# A minibinder for a Parcubacteria recombinase domain-containing protein

The target was a recombinase domain-containing protein from the Parcubacteria group, possibly a single domain of it.

Target sequence: MYKKPKNDDKYQWTNHVVGKMLYYRISESLVKRVVRFPKRTETGVAPDTIACMQSTGSKNRPSEVWTMYQSIGEKKKKIISAWRYPGVSKVGEPIPIPEEILNELTEL

Starting binder sequence: MSLEKIASKLIKKAEEKGRDDLIDLIFFIYNYIVRYERKEKKGGKGLSSREEKIYNEAKRLFKKLYKEFLQ

Structure prediction before any mutation:
Amino acid sequence: MYKKPKNDDKYQWTNHVVGKMLYYRISESLVKRVVRFPKRTETGVAPDTIACMQSTGSKNRPSEVWTMYQSIGEKKKKIISAWRYPGVSKVGEPIPIPEEILNELTEL
Amino acid sequence: MSLEKIASKLIKKAEEKGRDDLIDLIFFIYNYIVRYERKEKKGGKGLSSREEKIYNEAKRLFKKLYKEFLQ
Repeated sequence: MYKKPKNDDKYQWTNHVVGKMLYYRISESLVKRVVRFPKRTETGVAPDTIACMQSTGSKNRPSEVWTMYQSIGEKKKKIISAWRYPGVSKVGEPIPIPEEILNELTEL
Repeated sequence: MSLEKIASKLIKKAEEKGRDDLIDLIFFIYNYIVRYERKEKKGGKGLSSREEKIYNEAKRLFKKLYKEFLQ
């Protein structure tokens, strides 16, 4: 049974990210871990919008989990999106986009 | 107006409309446009066929959103 995250004083969950979490099988605790302990953080591409990630998988099958959030004041984060990338992104290169988001771009 | 400023305004409009899905989309579209323009600037014509298709589609969608929300 899928369990929706509850909003609190630190996290606001969007309906959009709930759908992404279901699709990519990303738990609430994993999103929070990525936000709290990111291995890589990308800022400055759009003001107040932050993308961060942690490595997942193994040496033989590396992958990454990403989340995007907006800061609300000093304490609260609005969680906009989350996704998995089957690979290793390189710092200084574009944030890799999952194939299914690419497909959404071409359908619009 | 700069691309960054346009993207910021588009994201604000999406926020006003409760369209978090568009915030996600605008972020990726902007990211692709900026990154591919940097790649062209540094090395000239270095985009692969797939990269060029994505770049053109990102620009098309960005213009569509601009016209819909900011004009």

All structures and binding effects described here were computed, and none was measured.

## Helix 1 and the middle of helix 2

The first mutant changed binder glutamate 4 to lysine and phenylalanine 27 to methionine. If both substitutions were made, binding was predicted to be severely compromised, so the starting design remained the reference, the best design so far. Glu4, on helix 1, had only grazed target Gly44 and Val45, whereas Phe27, on helix 2, had rested against target Val45, Ala51, Met68 and Ile95. The mutant could not be placed reliably on the target. A flexible methionine may have filled that hydrophobic patch less well than a ring, although neither substitution was tested alone.

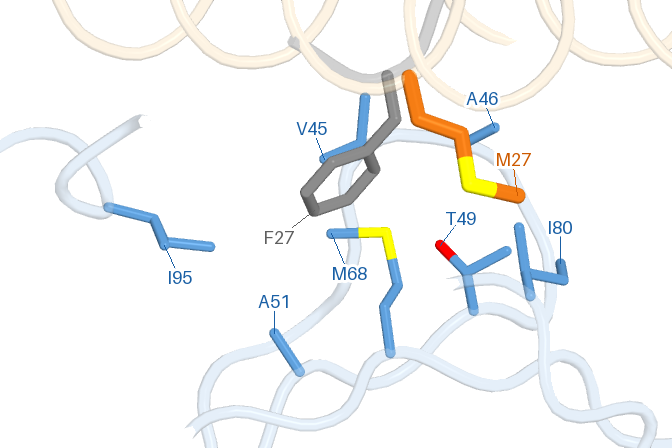
Binder phenylalanine 27 to methionine, with the old side chain in gray, the new one in orange, and target residues including Val45, Ala51, Met68 and Ile95 in blue. In every panel, a dashed line is a polar contact in that particular model; the text counts only contacts that most of the models share.

The next mutant changed binder serine 8 to arginine and phenylalanine 28 to histidine. With this pair, recognition of the target was expected to improve, and the mutant became the reference. Ser8 had just brushed target Pro47, while the longer Arg8 lay against target Val45 and hydrogen-bonded to its backbone. His28 kept the phenylalanine's contacts with target Trp83 and Ile101 and exchanged Ile97 for Met68 and Pro98. Binder Phe27 lost its contact with target Val45. Either substitution, or both, could have supplied the gain.

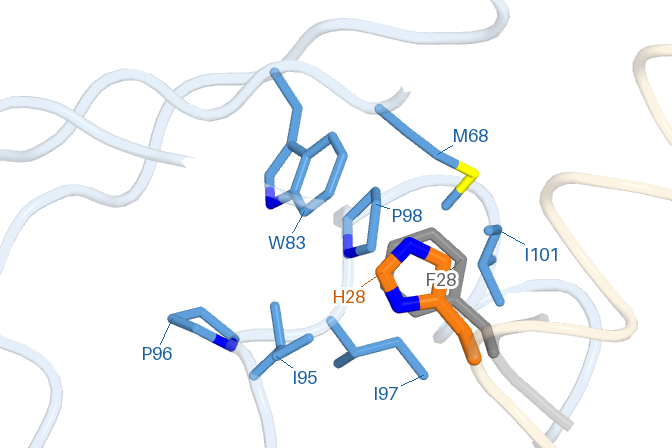
Binder phenylalanine 28 to histidine, among target Met68, Trp83, Ile97, Pro98 and Ile101.

Changing binder tyrosine 32 to arginine greatly weakened predicted binding, and the reference was kept. The tyrosine ring, on helix 2, had lain against target Pro94 and Ile97, and without it no dependable bound arrangement emerged. In this background, a flexible, charged side chain was apparently a poor replacement on that nonpolar surface.

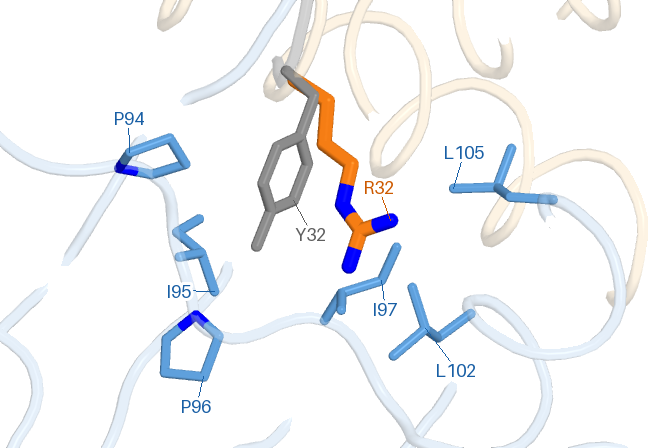
Binder tyrosine 32 to arginine, superimposed on the reference pose near target Pro94, Ile95 and Ile97.

For binder glutamate 4 to valine, essentially no effect on affinity was expected, and the substitution was not adopted. In this reference Glu4 rested on target Val45, which the shorter valine scarcely reached. Binder Glu15 gained packing against target Gln70, while binder Ala7 and Phe27 lost touch with target Val45 and Gly44, respectively. The charge at position 4 seemed to matter little.

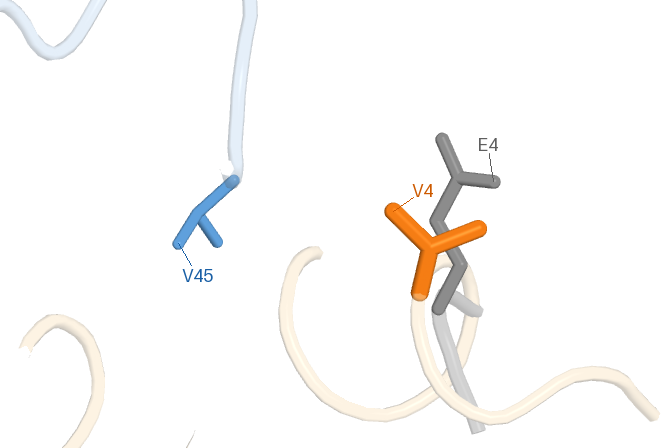
Binder glutamate 4 to valine, beside target Val45.

If binder aspartate 24 were changed to arginine and histidine 28 to tyrosine, binding was predicted to suffer badly, so neither was retained. Asp24 had hydrogen-bonded to target His16 and Ser81 and formed a salt bridge with target Lys20. Of these partners, Arg24 kept only His16. Tyr28 took up a hydrogen bond to target Ser81 and reached Ile97, but gave up the histidine's contacts with Trp83 and Pro98. Reversing a charge near a lysine and enlarging the neighbouring ring were both plausible costs.

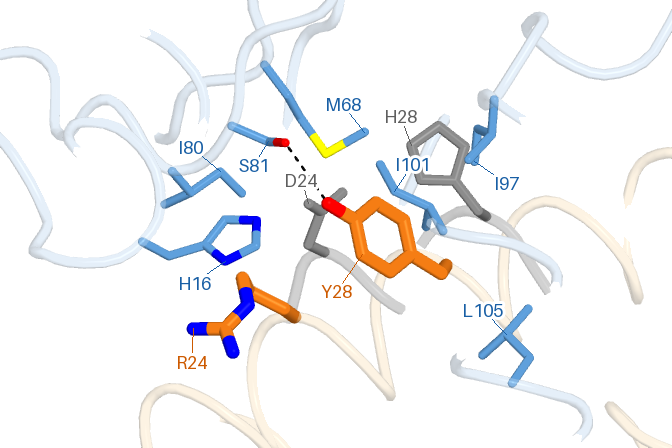
Binder aspartate 24 to arginine and histidine 28 to tyrosine, with target His16, Met68, Ser81, Ile97 and Ile101.

## Helix 2, between target His16 and the Pro94 loop

With binder arginine 35 changed to tyrosine, recognition was predicted to improve, and this mutant became the reference. Arg35 had touched target Pro94 and hydrogen-bonded to the backbone of Gly92. Tyr35 gave up that bond and lay against both Glu93 and Pro94 of the target. Aromatic rings often sit well on proline, and here that fit may have been worth more than a hydrogen bond from a flexible side chain.

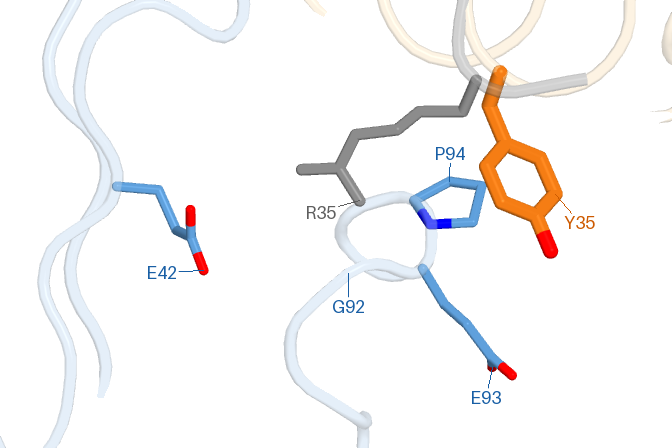
Binder arginine 35 to tyrosine, near target Glu42, Gly92, Glu93 and Pro94.

Changing binder aspartate 24 to serine weakened modelled binding, and the aspartate stayed. Ser24 touched target Met68 but made neither the hydrogen bonds to His16 and Ser81 nor the salt bridge to Lys20. A new contact between binder Leu25 and target Ile101 did not compensate. Because this substitution came alone, it was good evidence that a short, neutral hydroxyl could not replace the carboxylate at this polar site.

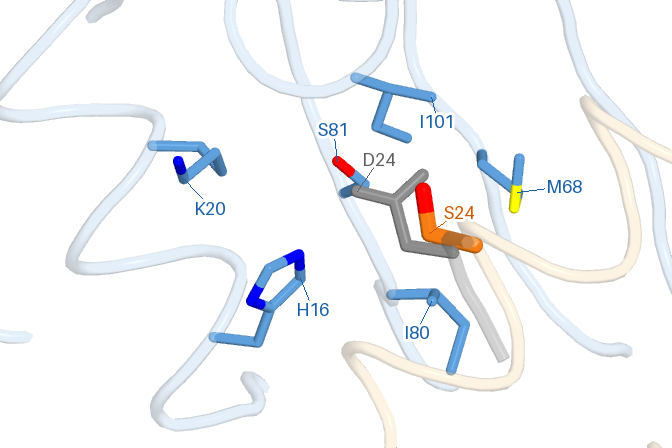
Binder aspartate 24 to serine, with target His16, Lys20, Met68 and Ser81.

Another mutant changed binder glutamate 4 to isoleucine and histidine 28 to valine. The expected effect on affinity was strongly detrimental, and the reference stood. Ile4 reached target Val45, where Glu4 had no consistent contact in this reference. Val28 held on to target Ile97 but lost Trp83 and Pro98. The binder also shifted on the target, rearranging the contacts of helix 3. Since position 4 had tolerated a similar branched residue, losing the ring at 28 was the likelier cause, though this was not isolated.

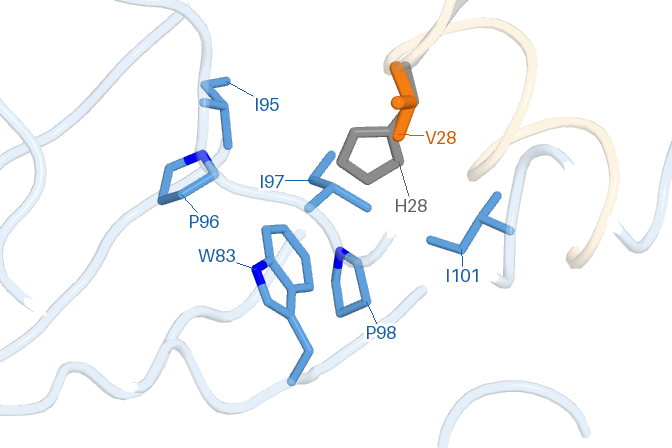
Binder histidine 28 to valine, beside target Trp83, Ile97 and Pro98.

If binder aspartate 24 were changed to glutamate and asparagine 31 to valine, predicted binding would be largely untouched, so the reference did not change. Glu24 preserved the hydrogen bonds to target His16 and Ser81 and the salt bridge to Lys20, and its longer chain also met Met68 and Ile101. Val31 settled on target Pro94, which Asn31 had only skimmed. Set beside the serine and arginine mutants, this suggested that the carboxylate at 24 mattered more than its exact reach.

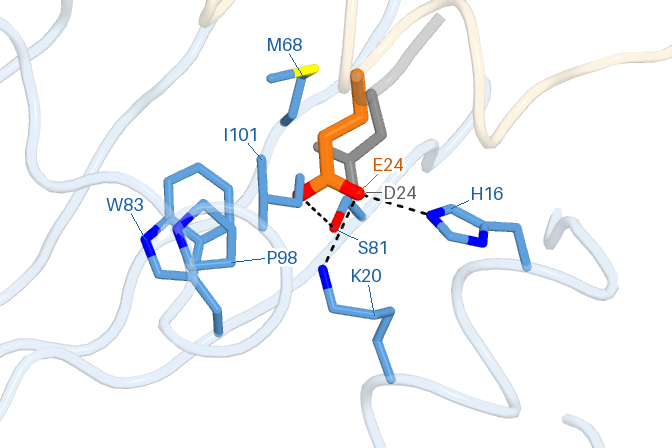
Binder aspartate 24 to glutamate, with target His16, Lys20, Met68, Ser81 and Ile101.

With binder aspartate 21 changed to asparagine and leucine 25 to phenylalanine, recognition was expected to deteriorate, and both were dropped. Asn21 lay against target His16 just as the aspartate had. Phe25 made fuller contact with target Ile101 than the leucine, but binder Ile29 came away from target Leu105. The larger ring may have displaced its neighbour, or the lost charge at 21 may have mattered.

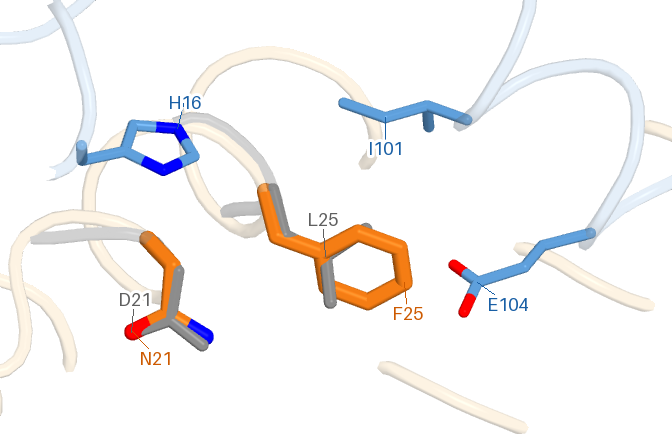
Binder aspartate 21 to asparagine and leucine 25 to phenylalanine, near target His16, Ile101 and Glu104.

Changing binder asparagine 31 to glutamine and tyrosine 32 to arginine strengthened predicted binding, and both entered the reference. The longer Gln31 rested on target Pro94 and hydrogen-bonded to the backbone of Ile95. Arg32 retained the tyrosine's contacts with target Pro94 and Ile97 while also bonding to the Ile95 backbone, and binder His28 gained a contact with that same target residue.

The same arginine had fared very badly on its own, before Gln31 and Tyr35 were present. These neighbours may have held the binder against the loop so that the arginine could reach its backbone. The value of a substitution evidently depended on its surroundings.

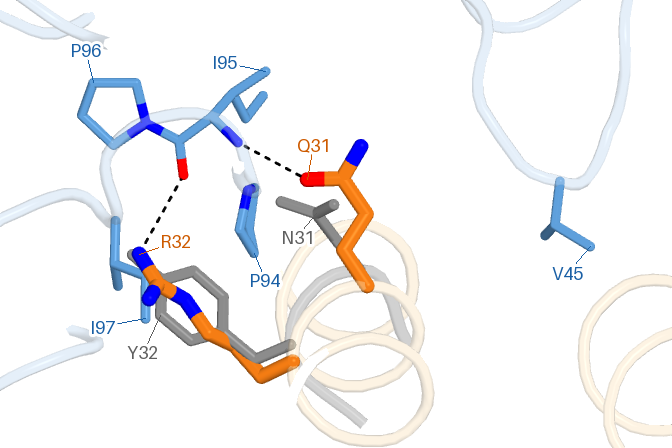
Binder asparagine 31 to glutamine and tyrosine 32 to arginine, along target Pro94, Ile95, Pro96 and Ile97.

## Helix 3 and target Leu105

For binder alanine 58 to leucine, on helix 3, the computed effect on affinity was highly detrimental, and alanine was kept. Leu58 pressed against target Leu105, which Ala58 had hardly reached. Along helix 2, however, binder Asp24 lost its salt bridge to target Lys20, and binder His28 and Gln31 lost their packing on target Ile95 and Pro94, respectively. Extra bulk here probably disturbed the seating of the adjacent helix.

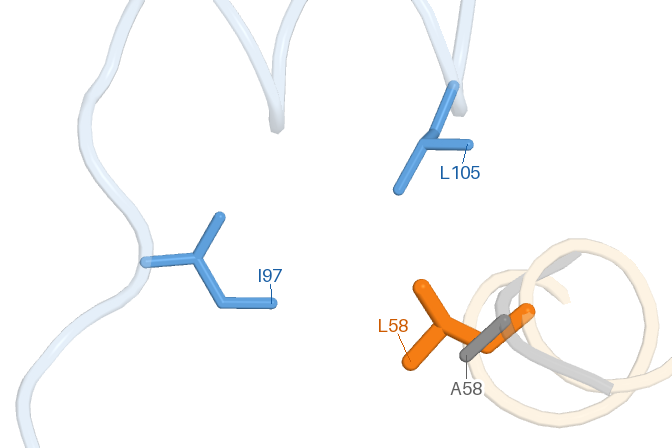
Binder alanine 58 to leucine, beside target Ile97 and Leu105.

If binder alanine 58 to leucine were combined with lysine 64 to glutamine, binding was again predicted to be severely compromised, and the reference remained. Neither residue at 64 engaged the target consistently. Leu58 touched target Ile97 and Leu105, but the salt bridge from binder Asp24 disappeared again, and target Ile95 lost both its contact with binder His28 and its hydrogen bond from binder Gln31. Given the preceding mutant, the leucine seemed sufficient to explain the result.

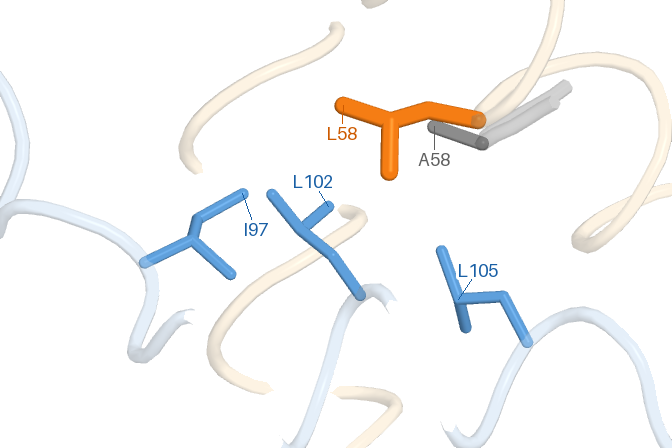
Binder alanine 58 to leucine, with target Ile97, Leu102 and Leu105.

## Contacts across the three helices

When binder isoleucine 23 was changed to leucine, predicted recognition deteriorated sharply, and the isoleucine stayed. Both isomers lay against target Ile80, so the local contacts did not explain the outcome. Farther away, binder Glu4 and Ala7 lost their packing on target Val45, and binder Arg8 lost its hydrogen bond there, although binder Phe27 and His28 gained contacts. The branching of this helix 2 side chain may have helped to position helix 1.

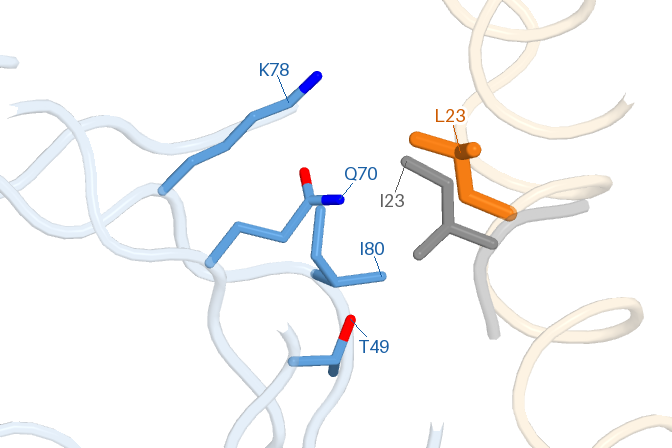
Binder isoleucine 23 to leucine, among target Thr49, Gln70, Lys78 and Ile80.

Changing binder arginine 8 to glutamate and leucine 61 to glutamine greatly weakened modelled binding, and neither was carried forward. The mutant had no trustworthy placement on the target. Arg8 had hydrogen-bonded to the backbone of target Val45, a donor role that a charged glutamate could not fill. Leu61, on helix 3, had only lightly touched target Glu104 and Leu105, but might have supported the binder's own fold, so the cause remained unresolved.

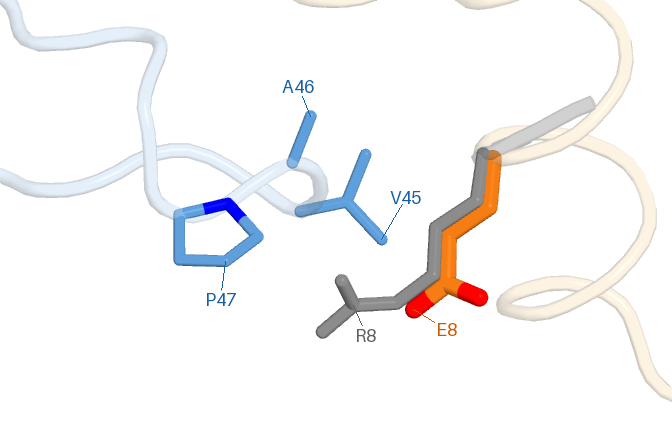
Binder arginine 8 to glutamate, superimposed on the reference pose near target Val45, Ala46 and Pro47.

A further mutant changed binder phenylalanine 27 to arginine and arginine 32 to phenylalanine. The expected effect on affinity was very unfavourable, and the reference was retained. Arg27 hydrogen-bonded to target Thr49 but lost the ring's contacts with Thr43, Gly44, Ala51 and Ile95. Phe32 kept target Pro94 and Ile97 and added Leu105, but its ring could not hydrogen-bond to the Ile95 backbone. Binder helix 1 also traded contacts at target Val45 for Pro47 and Asp48. Placing a charge in a largely nonpolar patch and removing a backbone bond could each have contributed.

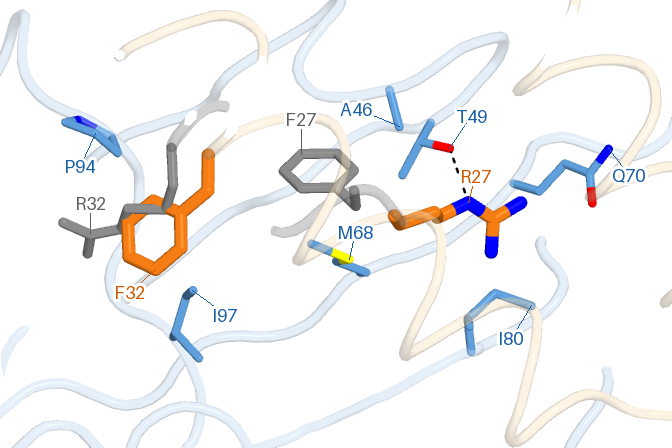
Binder phenylalanine 27 to arginine and arginine 32 to phenylalanine, with target Thr49, Met68, Ile80, Pro94 and Ile97.

If binder glutamate 57 were changed to tyrosine, binding was predicted to stay about the same, and the substitution was not taken up. Both side chains reached from helix 3 to target Leu105. Binder Asp24 lost its salt bridge to target Lys20, and binder Ile54 parted from target Leu102. Either the ring offset those losses or they were modest, which cautioned against blaming earlier setbacks on the salt bridge alone.

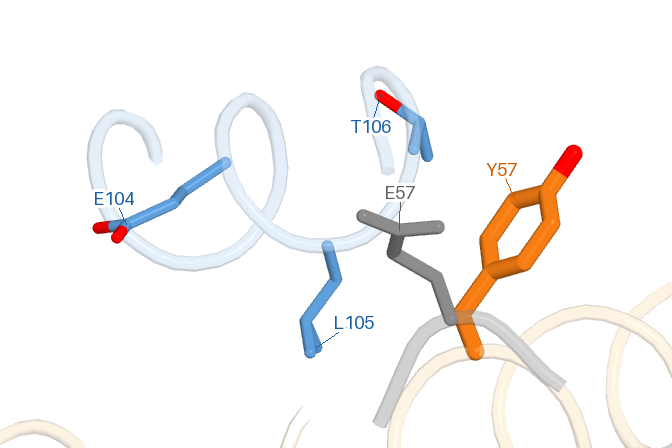
Binder glutamate 57 to tyrosine, beside target Glu104, Leu105 and Thr106.

## The whole interface

The best design carried serine 8 to arginine, phenylalanine 28 to histidine, asparagine 31 to glutamine, tyrosine 32 to arginine and arginine 35 to tyrosine. It was predicted to bind far better than the starting design, with a confidently modelled interface.

Final binder sequence: MSLEKIARKLIKKAEEKGRDDLIDLIFHIYQRIVYYERKEKKGGKGLSSREEKIYNEAKRLFKKLYKEFLQ

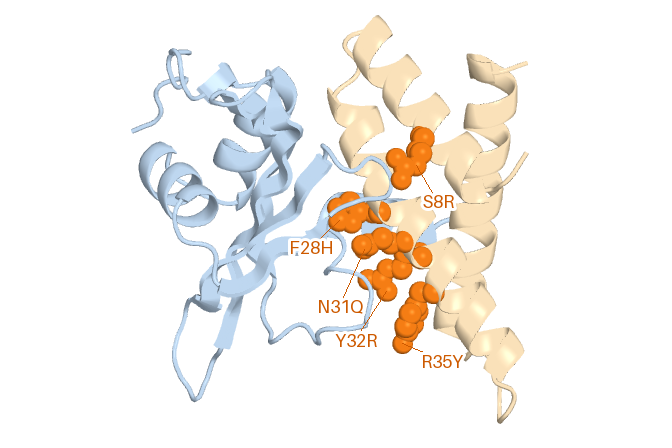
The whole final complex, with the target in pale blue, the binder in pale orange and the side chains that differ from the start as orange spheres.

The predictions favoured an interface carried by binder helix 2. They preferred a carboxylate at 24 facing target His16, Lys20 and Ser81, isoleucine at 23 against target Ile80, and tyrosine at 35 on target Pro94. On the less direct evidence of paired substitutions, they also favoured phenylalanine at 27 in the patch around target Met68, histidine at 28 beside target Trp83, and long hydrogen-bond donors reaching the target's loop backbones: Arg8 from helix 1 to target Val45, and Gln31 together with Arg32 to target Ile95.

Binder positions 4 and 57 tolerated valine and tyrosine, respectively, without benefit. The predictions argued against leucine at 23 or 58, removing the acid at 24, and introducing Arg32 without its accompanying neighbours. More tentatively, they disfavoured losing the rings at 27 and 28 or reversing the charge at 8. An added local contact was of little predicted value when the rest of helix 2 lost its fit.